# Designing a minibinder for the TFIIS central domain

A surface that mixes hydrocarbon with charge poses a chemical problem: a binder must cover the nonpolar parts without stripping water from charged groups that it cannot pair. This largely helical site, where methionine, valine and isoleucine lie among lysines, an arginine and an aspartate, belongs to the TFIIS central domain of rat transcription elongation factor A protein 2.

Target sequence: VRNKCREMLTLALQTDHDHVAVGVSCEHLSSQIEECIFLDVGNTDMKYKNRVRSRISNLKDAKNPGLRRNVLCGAITPQQIAVMTSEEMASDELKEIRKAMTKEAIREHQMARTGGT

Starting binder: LRAVRRRILRIGLREARRVGLEIALKKNSEDKAKLSDSLKAIVIKRAKRLAKRKLKKVPGVSKSDKRTLLTFIEVTIEFFVAFDLEDYLSQVLN

Folding the sequences together gives this model.
């Protein structure tokens, strides 16, 4: 079961040949992702299989190439992608929302708290 | 799009079951429900081909949406054949 899931994850990472420019070992990366999923779930039953299937489908999704590219370049670690929710893996639109939220948090830190939250 | 996804997936999984059973019944072995990796690949290829053909005929869905739906459907078929098909065949044959 685990070897088959690693093979399928490797192919997902190689979608549209995005891995070529990065020069990463997709086999090694897929093994890390699968191991993180296995350690989180603890077995290879339905929850594990659903998690692996979800990651494969999202990594291959042509509407969200950013997810795959971020995993390939290391911006999203195997530990992160293994436990991300469907919303967290979501489109570039949510990435823009997250960027705005991050900028606001940095601004609050720099300006010191004024008692308003 | 959820309705289209469900409809095409149902067609693909039905084809996977149909082809899997056809192959299993032709086997000359003690456990007809067990399929080799090469036989599973045949089932996957046939099921994906039918699902893709049926999805192409669906009106009112953009080319981009069809690609996303096909990705989901193909991965789901691959998982069913890899992990669930043999249990189905055992249930039907026994």
């Amino acid at each position: 079961v685990r070897n088959k899931c690693r093979e399928m994850l490797t192919l997902a990472l190689q979608t549209d040949h995005d891995h070529v420019a990065v020069g990463v070992s997709c086999e090694h990366l897929s093994s890390q992702i699968e191991e993180c999923i296995f350690l989180d779930v603890g077995n290879t039953d339905m929850k594990y299989k659903n998690r692996v299937r979800s990651r494969i489908s999202n990594l291959k999704d042509a509407k969200n190439p950013g997810l795959r590219r971020n995993v390939l370049c290391g911006a999203i670690t195997p530990q992160q992608i293994a436990v991300m929710t469907s919303e967290e893996m979501a489109s570039d639109e949510l990435k823009e929302i997250r960027k705005a939220m991050t900028k606001e948090a940095i601004r609050e830190h720099q300006m010191a708290r004024t008692g308003g939250t | 799009l959820r309705a289209v996804r469900r409809r095409i997936l149902r067609i693909g999984l039905r084809e996977a079951r149909r082809v899997g059973l056809e192959i299993a019944l032709k086997k000359n072995s003690e456990d007809k429900a067990k399929l080799s990796d090469s036989l599973k690949a045949i089932v996957i290829k046939r099921a994906k081909r039918l699902a893709k053909r049926k999805l192409k005929k669906v009106p009112g869905v953009s080319k981009s949406d069809k690609r996303t739906l096909l990705t989901f459907i193909e991965v789901t078929i691959e998982f069913f054949v890899a992990f669930d098909l043999e249990d189905y065949l055992s249930q039907v044959l026994n």

All structures and binding effects described here are computed, and none has been measured.

The 94-residue binder meets the target through its third helix. Binder residues D65, T68 and T71 face the target stretch from K60 to K63, where a helix runs into a loop. Farther along, binder V75, E78, F79 and F83 lie across a surface that includes target K4, M8, K49 and I56. Each step edits the incumbent, the best design so far, and is judged against it.

## 1. F79K

Binder F79 rests among target M8, K49, V52, R53 and I56, and this edit trades its ring for a lysine. The modelled interface deteriorates sharply, so the starting design stays. The variant has no reliable placement on the target. A charged amine is probably a poor fit for a nonpolar patch bordered by positive residues.

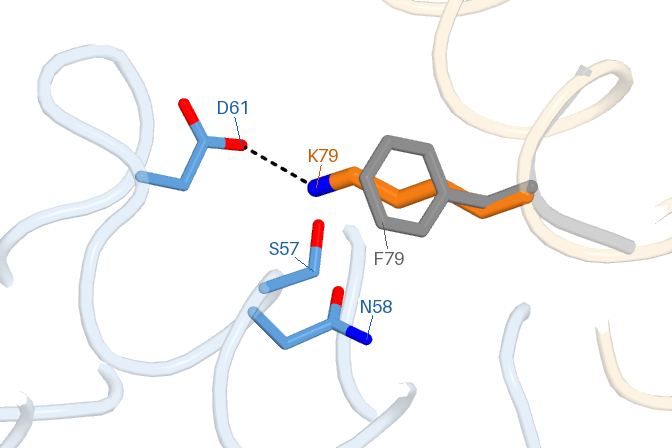
F79K near target S57, N58 and D61, with the old binder overlaid on the new pose, the old side chain gray, the new one orange and target residues blue. Dashes in these pictures mark polar contacts in a single prediction; the discussion ignores those that don't recur across predictions.

## 2. T68S/T71Q/F72Q/V75K

In the incumbent, T68 hydrogen-bonds to target D61, T71 leans on target K60, F72 grazes target S57 and V75 covers target I56. Replacing all four is predicted to be damaging, and the set is dropped. No trustworthy pose emerges. Loss of nonpolar surface is a plausible cause, though no single edit can be blamed.

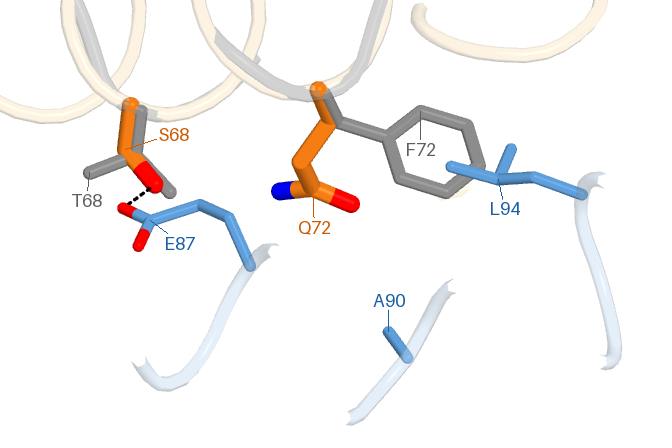
T68S and F72Q with target E87, A90 and L94, the old binder superimposed on the new pose.

## 3. T76D

Binder T76, in helix 3, only just reaches target R53. With aspartate here, the modelled interface improves, and the variant becomes the incumbent. D76 forms a salt bridge with that arginine, while binder F72 settles against target S57 and D61, and binder V75 against target S57. Pairing the charge seems to seat the neighboring part of the helix more closely.

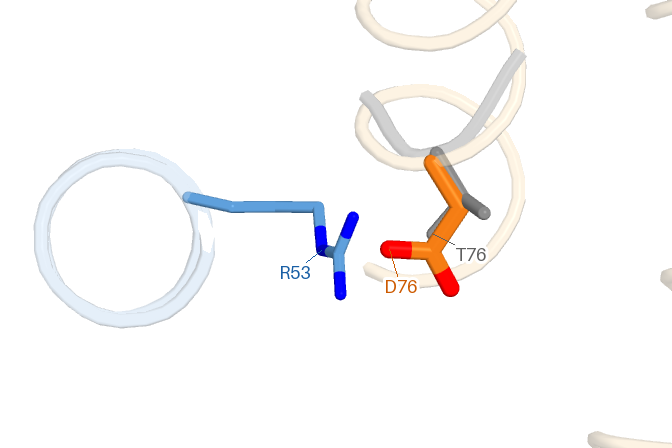
T76D beside target R53.

## 4. F79W

Tryptophan enlarges the binder ring that sits against target M8, K49, V52, R53 and I56. The edit is predicted to be damaging, and F79 stays. W79 keeps those partners and adds target C5, while binder T68 gains contact with target K63. These contacts do not explain the loss, though the bulkier ring may fit less comfortably.

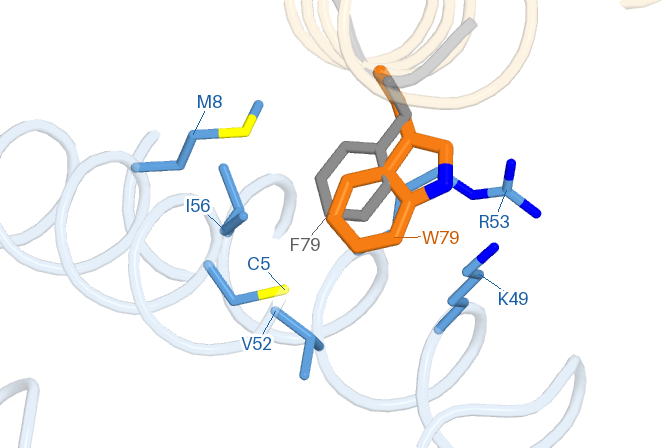
F79W among target C5, M8, K49, V52, R53 and I56.

## 5. R67K

Binder R67, early in helix 3, brushes A62 in the target loop. Lysine is predicted to be tolerated, with no gain to displace the incumbent. K67 rests against that alanine, and binder E78 gains a salt bridge with target K60. Extra contacts evidently need not make a better design.

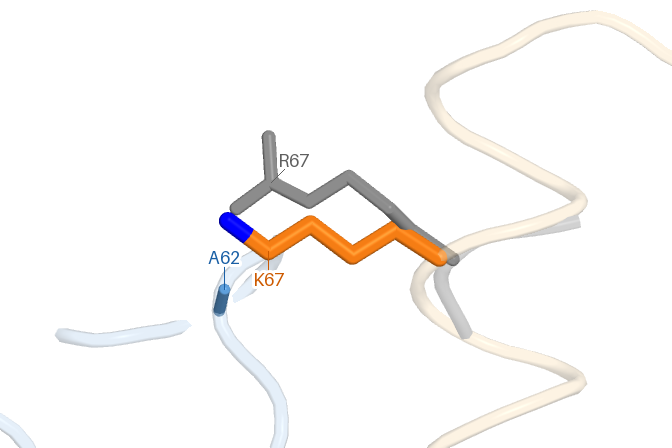
R67K next to target A62.

## 6. R67A

Alanine removes both the charge and the reach of the same arginine near target A62. The modelled interface holds level, and R67 is retained. A67 has no lasting target contact; binder E78 gains target M8, while binder V75 loses target S57. Together with step 5, this suggests that position 67 contributes little.

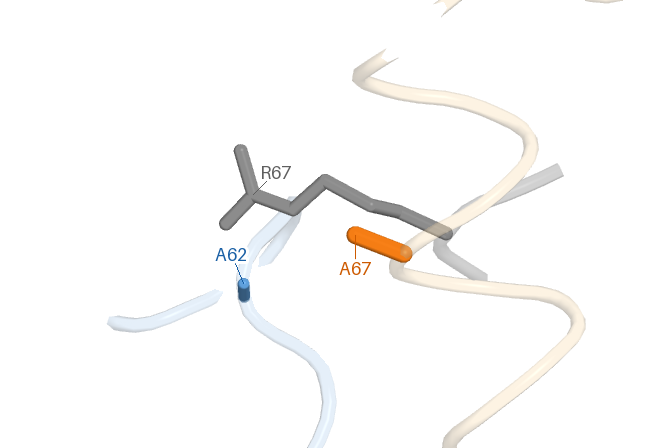
R67A with target A62.

## 7. S64A/T68S/F72Y/V92I

Along binder helix 3, S64 touches target K63, T68 hydrogen-bonds to target D61, F72 lies over target S57, N58 and D61, and V92 has no regular partner. The combined edits are predicted to be tolerated, but are not carried forward.

A64 lets go of target K63, which S68 picks up while preserving the bond to target D61. Y72 hydrogen-bonds to target N58 and D61, and binder R67 pairs with target D16. The new polar bonds may only repay the cost of displacing water.

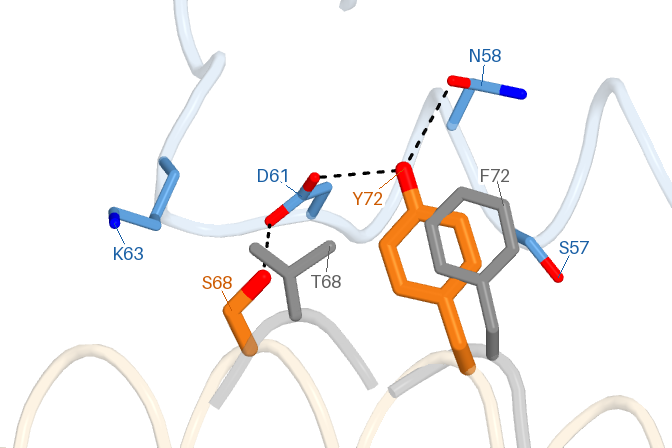
F72Y and T68S with target S57, N58, D61 and K63.

## 8. S64K/F72N/F79E/A82W

These edits alter binder S64 beside target K63, F72 over target S57, N58 and D61, F79 on the patch around target M8, and A82 at the edge of target K4. The modelled interface deteriorates greatly, leaving the incumbent in place. The binder cannot be positioned with confidence. Step 1 makes the loss of F79 a suspect, but the other edits may contribute.

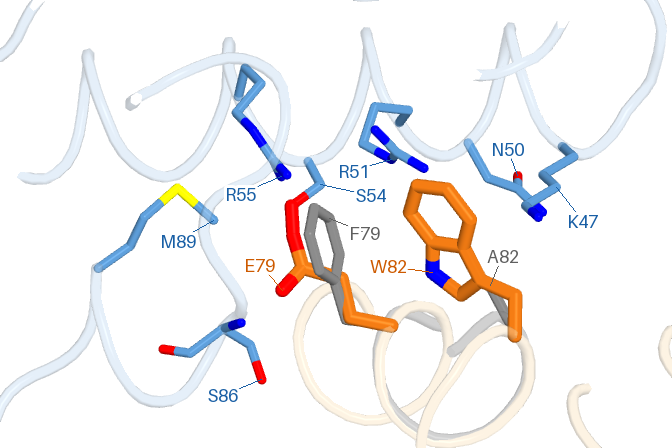
F79E and A82W with target K47, N50, R51, S54 and R55, the old binder overlaid on the new pose.

## 9. F72S

Here binder F72 is edited alone, taking its ring away from target S57, N58 and D61. Serine is predicted to be damaging, so phenylalanine remains. S72 scarcely reaches target S57, and binder T68 loses its packing against target D61, although binder V75 gains target R53. A broad ring probably covers this polar surface in a way that a small hydroxyl group cannot.

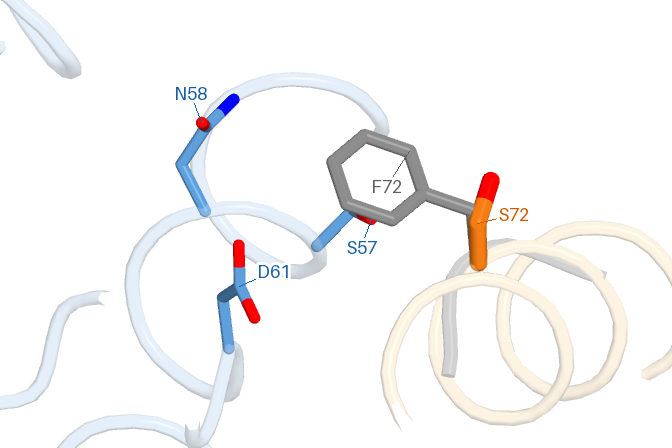
F72S facing target S57, N58 and D61.

## 10. S64D

Binder S64 lies against target K63, and aspartate brings an opposite charge to that lysine. The modelled interface is about as good as before, and the incumbent stands. D64 touches the lysine without forming a salt bridge, so nearby opposite charges do not always pair.

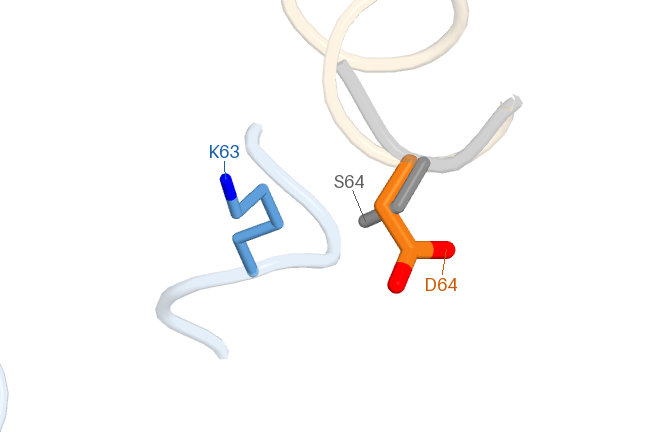
S64D beside target K63, with the old binder superimposed on the new pose.

## 11. L39Q/R67A/T68S/F72H

Binder L39, in helix 2, has no consistent target contact, while R67 skims target A62, T68 bonds to target D61, and F72 covers target S57, N58 and D61. The set is predicted to be tolerated and is not adopted. H72 rests on target S57, and both it and S68 hydrogen-bond to target D61. Histidine may preserve enough of the flat surface that serine lacks.

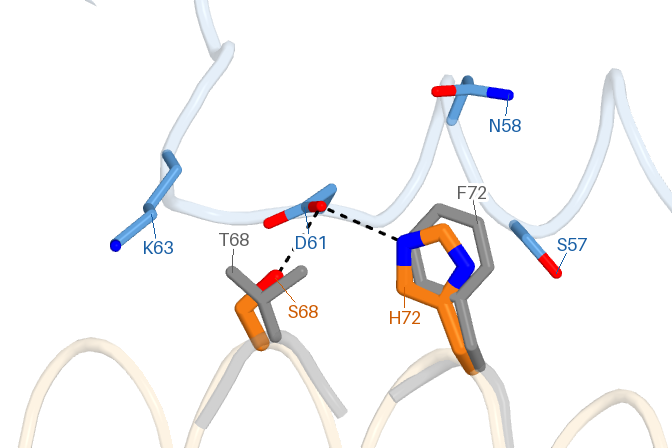
F72H and T68S against target S57, N58, D61 and K63.

## 12. F79N

A small, neutral amide replaces the binder ring lying among target M8, K49, V52, R53 and I56. The prediction is severely damaging, and F79 is kept. No dependable pose results. Because asparagine is uncharged, repulsion alone cannot explain this position's sensitivity; the common thread appears to be loss of a well-fitting hydrophobic ring.

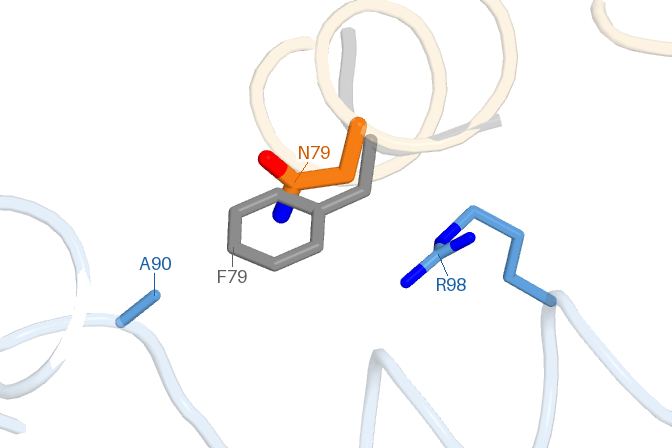
F79N with target A90 and R98, the old binder overlaid on the new pose.

## 13. A82H

Binder A82, in helix 3, makes only glancing contact with target K4. With histidine, the modelled interface improves slightly, and A82H joins T76D in the incumbent. H82 lies against that lysine, and binder E78 regains target M8. The longer side chain probably extends coverage at the rim of the site.

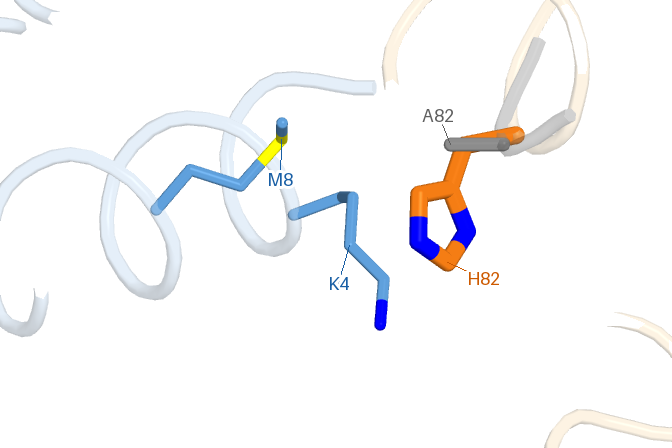
A82H with target K4 and M8.

## 14. K26R

Binder K26 sits in helix 1 with no sustained target contact. Arginine is predicted to be tolerated, and the incumbent is unchanged. R26 finds no partner either, as expected of a charge-preserving swap away from the interface.

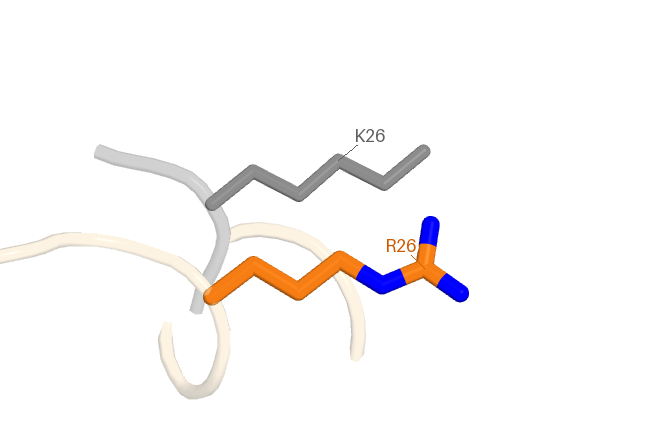
K26R, with no target residue near enough to draw.

## 15. T68S/T71D/F72L/F79E

Binder T68 bonds to target D61, T71 meets target K60, F72 spans target S57, N58 and D61, and F79 occupies the patch around target M8, now touching target C5 too. The modelled interface deteriorates markedly, and the edits are discarded. There is no credible pose to interpret. As in step 8, a carboxylate at position 79 is a likely but unisolated cause.

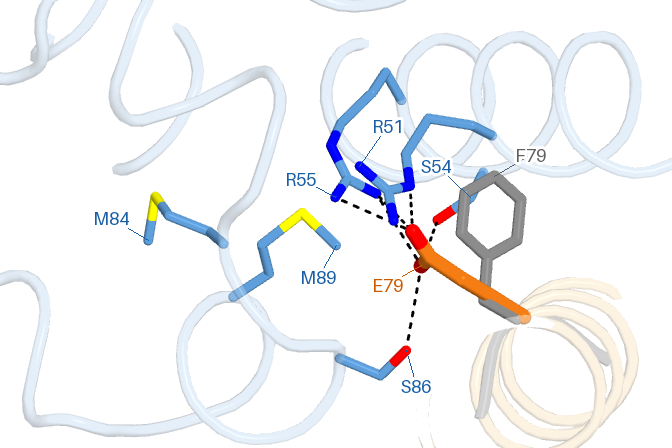
F79E with target R51, S54, R55, M84, S86 and M89, the old binder superimposed on the new pose.

## 16. T68S/F72H/H82E/Q91R

Binder T68 and F72 engage the region around target D61, H82 touches target K4, and Q91, late in helix 3, lacks a stable partner. Changing them together leaves the modelled interface about level, so the incumbent stays.

S68 and H72 again hydrogen-bond to target D61, and binder E82 and D37 both form salt bridges with target K4. However, binder R2 approaches target R98, binder D65 approaches target E93, and binder E78 loses target M8. Those like-charge encounters and the lost packing may offset the new pairs.

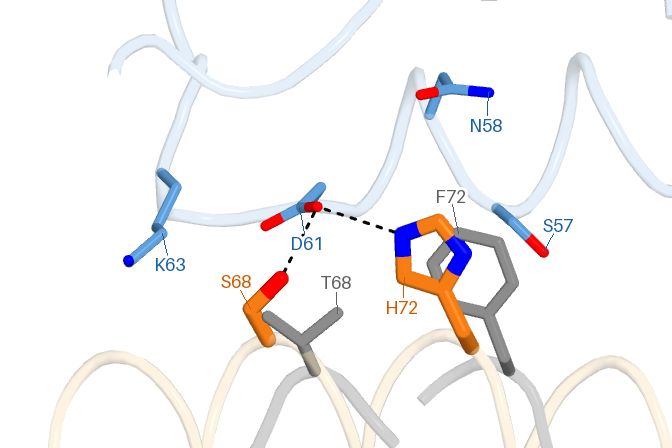
F72H and T68S alongside target S57, N58, D61 and K63.

## 17. D37E/K52R/T68S/S90A

Binder D37 just reaches target K4 from helix 2, and T68 bonds to target D61. Binder K52 in helix 2 and S90 in helix 3 have no persistent target contacts. The combination is predicted to be slightly advantageous and becomes the incumbent.

E37 forms a salt bridge with target K4, S68 keeps the hydrogen bond and touches target K63, and R52 and A90 remain unengaged. Glutamate's extra reach is a reasonable explanation, but no variant isolates it.

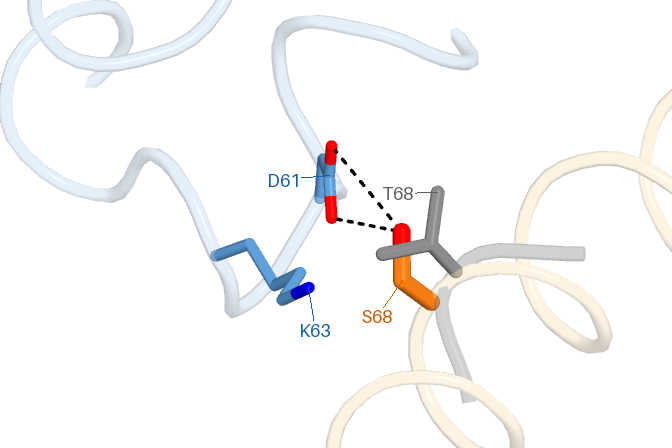
T68S with target D61 and K63.

## The resulting design

Best design overall: LRAVRRRILRIGLREARRVGLEIALKKNSEDKAKLSESLKAIVIKRAKRLARRKLKKVPGVSKSDKRSLLTFIEVDIEFFVHFDLEDYLAQVLN

It carries D37E/K52R/T68S/T76D/A82H/S90A. Its modelled interface improves greatly on the starting one, although the structure is predicted with only moderate confidence.

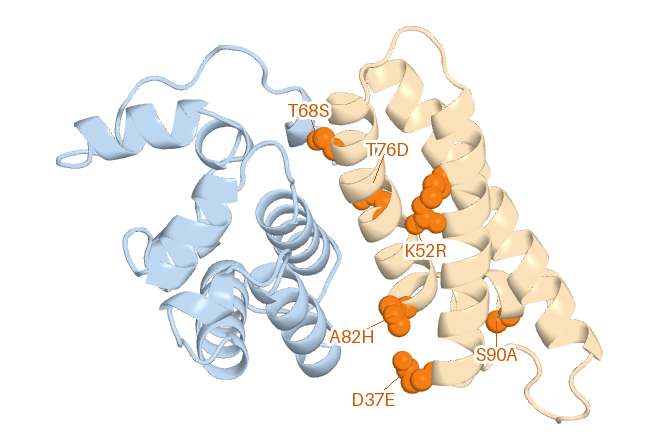
The whole final complex, with the target pale blue, the binder pale orange and side chains that differ from the start as orange spheres.

## What this target wants

The predictions favor a helix anchored by phenylalanine at binder position 79, over target M8, V52 and I56. Binder V75 and F83 flank it with nonpolar contacts, though neither is tested alone. Position 72 appears to need a ring over target S57 and D61, with tyrosine and histidine tolerated in combinations.

Around this core, the clearest predicted gain comes from aspartate at 76, paired with target R53, and a smaller one from histidine at 82, against target K4. The favored design also pairs binder E37 with target K4 and binder D65 with target K63, and keeps a hydroxyl at 68 for target D61. Binder positions 26, 64 and 67 accept the single edits tried.

The predictions argue against shrinking position 72 to serine, making 71, 72 and 75 more polar together, or enlarging 79 to tryptophan. Above all, they disfavor a charged or small polar side chain at 79.